The target is a bacterial AbiEi antitoxin C-terminal domain-containing protein.

Target sequence: MNNKEKIRISNIEKTIIDCLTYPRYCGGITEIAKGIWIVKDKLDYKTLLNYVNRQNKNVVAKRLGYLLELLNIGDSNIILGLKKYVRDRYDLFDPTLSVKRIDRNSWRLIDNVGQKQIKNIIRF

Starting nanobody, numbered sequentially along the chain: QVQLQESGGGLVQAGGSLRLSCTASGRTSSIKMMGWFRQAPGKDREFVAAIAWDGYLKDNAGSVKGRFTISRDNAKNTVYLQMNSLKPEDTAVYYCAAGLTYDYGDEDYYDYWGQGTQVTVSS

Every structure and binding outcome described here is a computed prediction, not a measurement.

What happens when the binder's lysine 58 is changed to threonine? The starting design, the initial reference, has no dependable pose, so this CDR2 lysine has no known partners. The variant scores below the reference. Its placement is also uncertain, leaving no contacts to explain the drop.

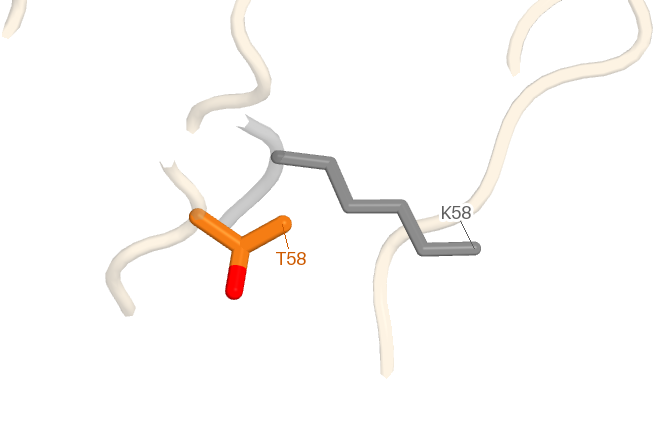
Lysine 58 to threonine, with the old side chain gray, the new one orange and no target residue (blue in these close-ups) near enough to draw. Throughout, dashed lines are the polar contacts of just the one model drawn; the text counts only contacts that most of the models share.

What about glycine 105 to aspartate, in CDR3? The glycine likewise has no contacts that can be assigned. Predicted affinity falls, and the pose stays unresolved. Losing glycine's backbone freedom may be the cost, though no contact shows this.

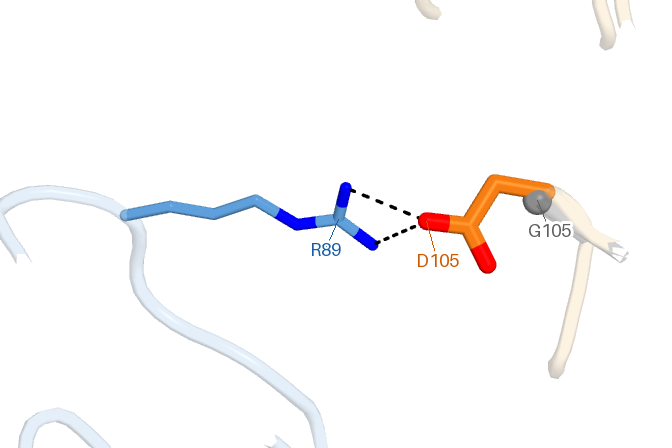
Glycine 105 to aspartate near the target's Arg89, with the old binder laid onto the new pose.

How does tyrosine 104 to tryptophan fare? This neighboring CDR3 residue also has no established partners. The variant is predicted to bind better and becomes the reference. The model now settles on a pose, with Trp104 against the target's Asp91 and Leu92. The broader indole ring probably covers more of this surface, helping to anchor the loop.

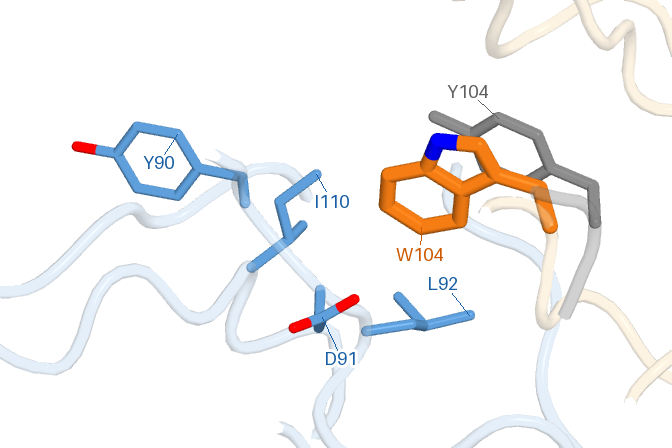
Tyrosine 104 to tryptophan beside the target's Tyr90, Asp91, Leu92 and Ile110.

What does tyrosine 102 to aspartate do? This CDR3 tyrosine lies against the target's Pro95, Leu97 and Ser98, and its backbone hydrogen-bonds to that of Pro95. Predicted affinity falls sharply. The binder can no longer be placed reliably, perhaps because a short, charged side chain cannot replace a ring on this largely nonpolar patch.

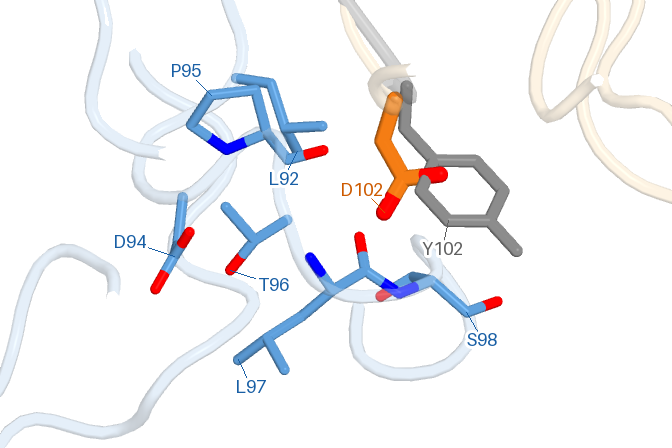
Tyrosine 102 to aspartate, laid onto the earlier pose, near the target's Pro95, Leu97 and Ser98.

What follows from tyrosine 56 to phenylalanine? In CDR2, Tyr56 rests against the target's Lys100. The variant scores about level with the reference, which stays in place. Phe56 has no lasting contact with the target, and the binder's Asp54 loses its hydrogen bond to the target's Ser98. The tyrosine's hydroxyl and its contact with Lys100 seem to contribute little overall.

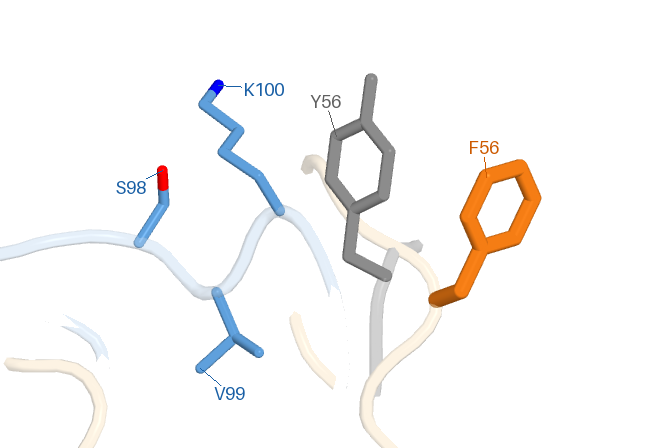
Tyrosine 56 to phenylalanine beside the target's Ser98, Val99 and Lys100.

How does the model respond to tryptophan 104 to arginine? The tryptophan covers the target's Asp91 and Leu92. The variant is far inferior by the score and has no settled pose. Arginine could in principle pair with Asp91, but the site appears to favor a broad ring over a flexible, charged chain. Repulsion from the target's nearby Arg89 may contribute.

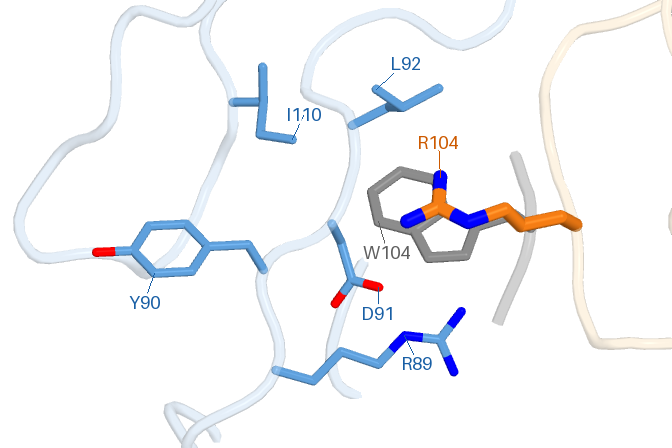
Tryptophan 104 to arginine near the target's Arg89, Asp91, Leu92 and Ile110.

And tyrosine 102 to asparagine? The reference still has this ring against the target's Pro95, Leu97 and Ser98. By the model, the variant is much less likely to bind, and its position is uncertain. Asparagine is neutral, so charge alone is unlikely to explain the aspartate result. Both edits remove the ring's packing surface.

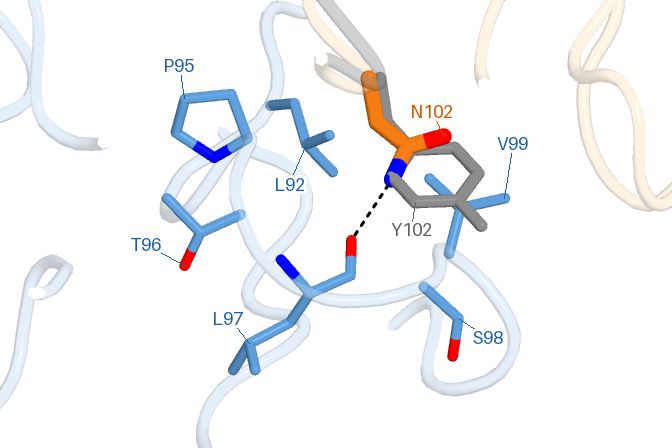
Tyrosine 102 to asparagine among the target's Leu92, Pro95, Leu97 and Ser98.

What is the effect of aspartate 54 to alanine? This CDR2 aspartate hydrogen-bonds to the target's Ser98. The variant scores far below the reference, with no reliable pose. Alanine cannot make that bond, but the bond also vanished with Phe56 at no clear cost. Asp54 may therefore do more, such as holding CDR2 in shape.

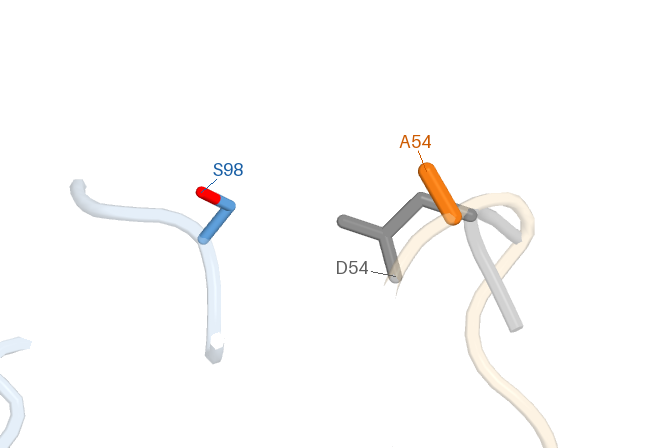
Aspartate 54 to alanine next to the target's Ser98.

Where does threonine 101 to tryptophan lead? Thr101, in CDR3, touches the target's Arg24 and Pro95. The variant is predicted to bind much worse, and no clear docking position emerges. A space that suits a compact threonine probably cannot hold an indole without displacing the loop.

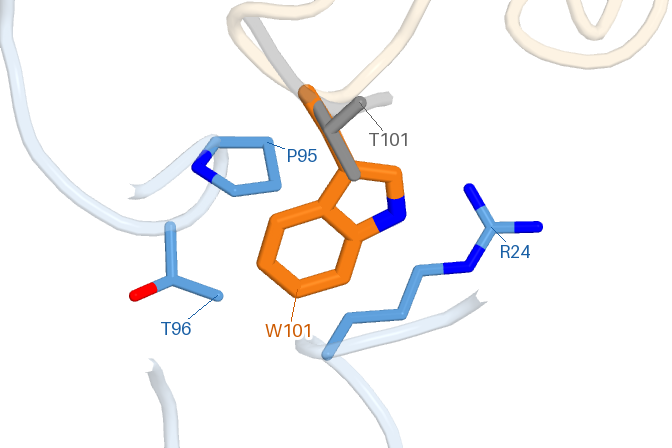
Threonine 101 to tryptophan beside the target's Arg24, Pro95 and Thr96.

What comes of tyrosine 102 to serine? The edit replaces the ring lying along the target's Pro95, Leu97 and Ser98. Predicted affinity falls, though less steeply than with aspartate or asparagine. The pose again becomes uncertain, which fits a need for the ring. Why serine costs less is unclear.

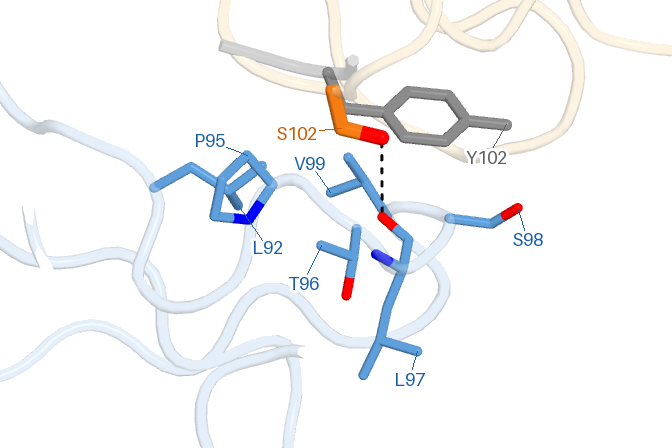
Tyrosine 102 to serine near the target's Pro95, Leu97 and Ser98.

How does leucine 57 to histidine compare? This CDR2 leucine sits against the target's Val99. The variant is superior by the score and takes over as the reference. His57 keeps the Val99 contact, while in CDR3 Trp104 reaches the target's Ile110 and Asp106 forms a salt bridge with the target's Arg89. With the new contacts lying elsewhere, the histidine may help by subtly reseating the binder.

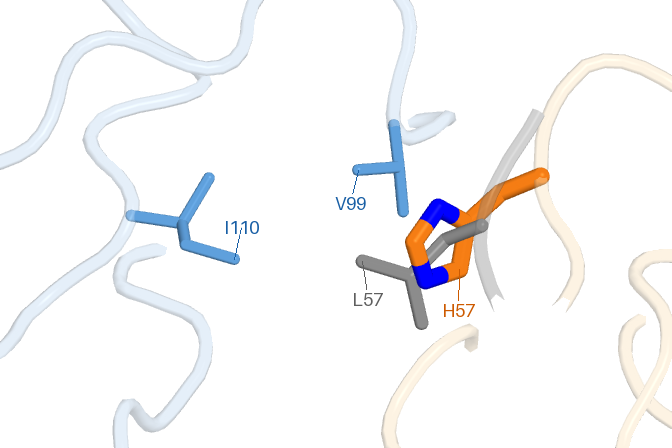
Leucine 57 to histidine with the target's Val99 and Ile110.

What does the model make of glutamate 107 to proline? This CDR3 glutamate has no persistent contact with the target. Predicted affinity rises, and the variant becomes the reference. Pro107 makes no lasting contact either, but its neighbors change. The binder's Asp106 switches its salt bridge from the target's Arg89 to Lys57. The binder's Tyr109 now hydrogen-bonds to the backbone of the target's Thr21 and leans against Tyr22. Proline restricts the backbone, so it may hold the loop in a shape that presents these side chains well.

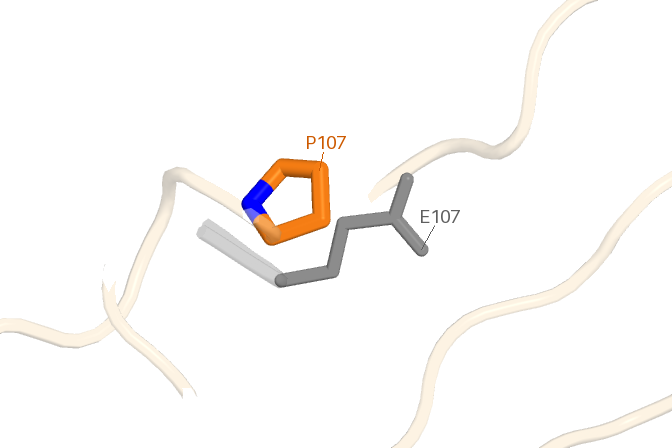
Glutamate 107 to proline, with no target residue close enough to draw.

What happens with glycine 105 to tyrosine? In the reference, the glycine's backbone hydrogen-bonds to the target's Arg89. The variant is far less likely to bind, by the model, and loses its defined pose. Together with the earlier aspartate edit, this suggests that the position has little room for a side chain or needs a bend that glycine adopts easily.

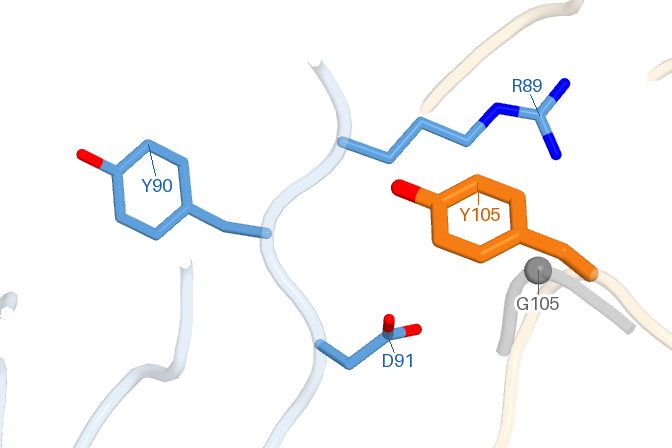
Glycine 105 to tyrosine beside the target's Arg89, Tyr90 and Asp91.

How does tyrosine 102 to histidine turn out? Tyr102 still contacts the target's Pro95, Leu97 and Ser98, with its backbone bonded to Pro95. The variant scores below the reference. His102 keeps all these contacts and adds hydrogen bonds to the backbone of Pro95 and Leu97. Unlike the other replacements here, it preserves a pose, plausibly because it has a ring. That ring is smaller and more polar, however, and the added bonds apparently do not make up for it.

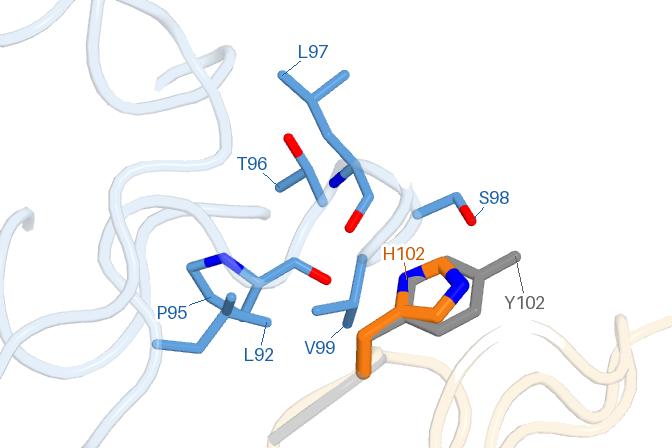
Tyrosine 102 to histidine against the target's Pro95, Leu97 and Ser98.

What about aspartate 103 to asparagine? This CDR3 aspartate forms a salt bridge with the target's Arg63 and touches Pro95. The variant is predicted to bind far worse, and the model cannot place it with confidence. Asparagine has nearly the same shape but no charge, which points to the salt bridge as an important anchor.

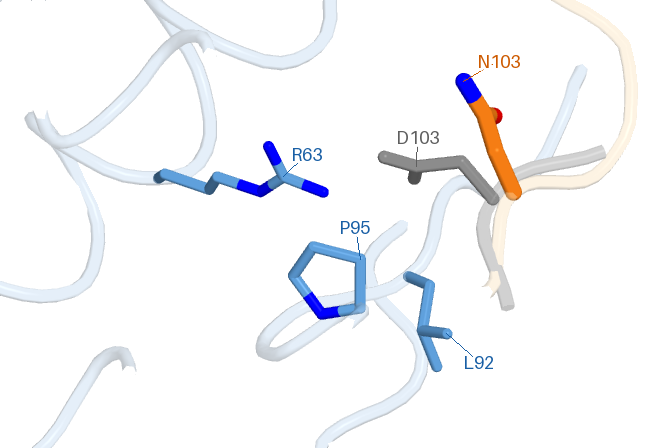
Aspartate 103 to asparagine, laid onto the earlier pose, near the target's Arg63, Leu92 and Pro95.

Which design is best overall? It combines tyrosine 104 to tryptophan, leucine 57 to histidine and glutamate 107 to proline. It scores far above the starting design, although its predicted interface is only moderately confident.

Final sequence: QVQLQESGGGLVQAGGSLRLSCTASGRTSSIKMMGWFRQAPGKDREFVAAIAWDGYHKDNAGSVKGRFTISRDNAKNTVYLQMNSLKPEDTAVYYCAAGLTYDWGDPDYYDYWGQGTQVTVSS

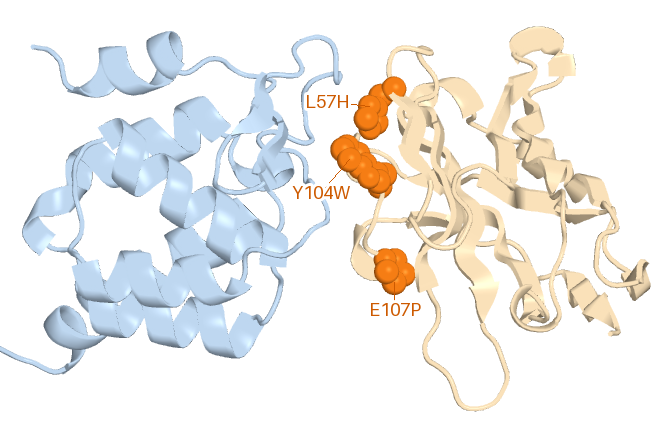
The whole final complex, with the target pale blue, the binder pale orange and the side chains that differ from the start as orange spheres.

So what does this target want from a binder? The predictions favor an interface carried mainly by CDR3, with large aromatic rings at two positions: Tyr102 against the target's Pro95, Leu97 and Ser98, and Trp104 against its Leu92 and Ile110. They also favor acidic side chains facing the target's basic ones, most clearly Asp103 with Arg63. The binder's Asp106 and Asp108 pair with the target's Lys57, and Asp111 with Arg24, while Tyr109 meets the target's Thr21, Tyr22 and Val59, though these binder positions are untested by edits.

Around these anchors, the model prefers a compact Thr101, Gly105 and Pro107, with Asp54 and His57 in CDR2 facing the target's Ser98 and Val99. Position 56 accepts either tyrosine or phenylalanine. The predictions argue against smaller polar residues at binder position 102, arginine at 104, bulk at 101, replacing Gly105, and removing the carboxylate at 54 or 103.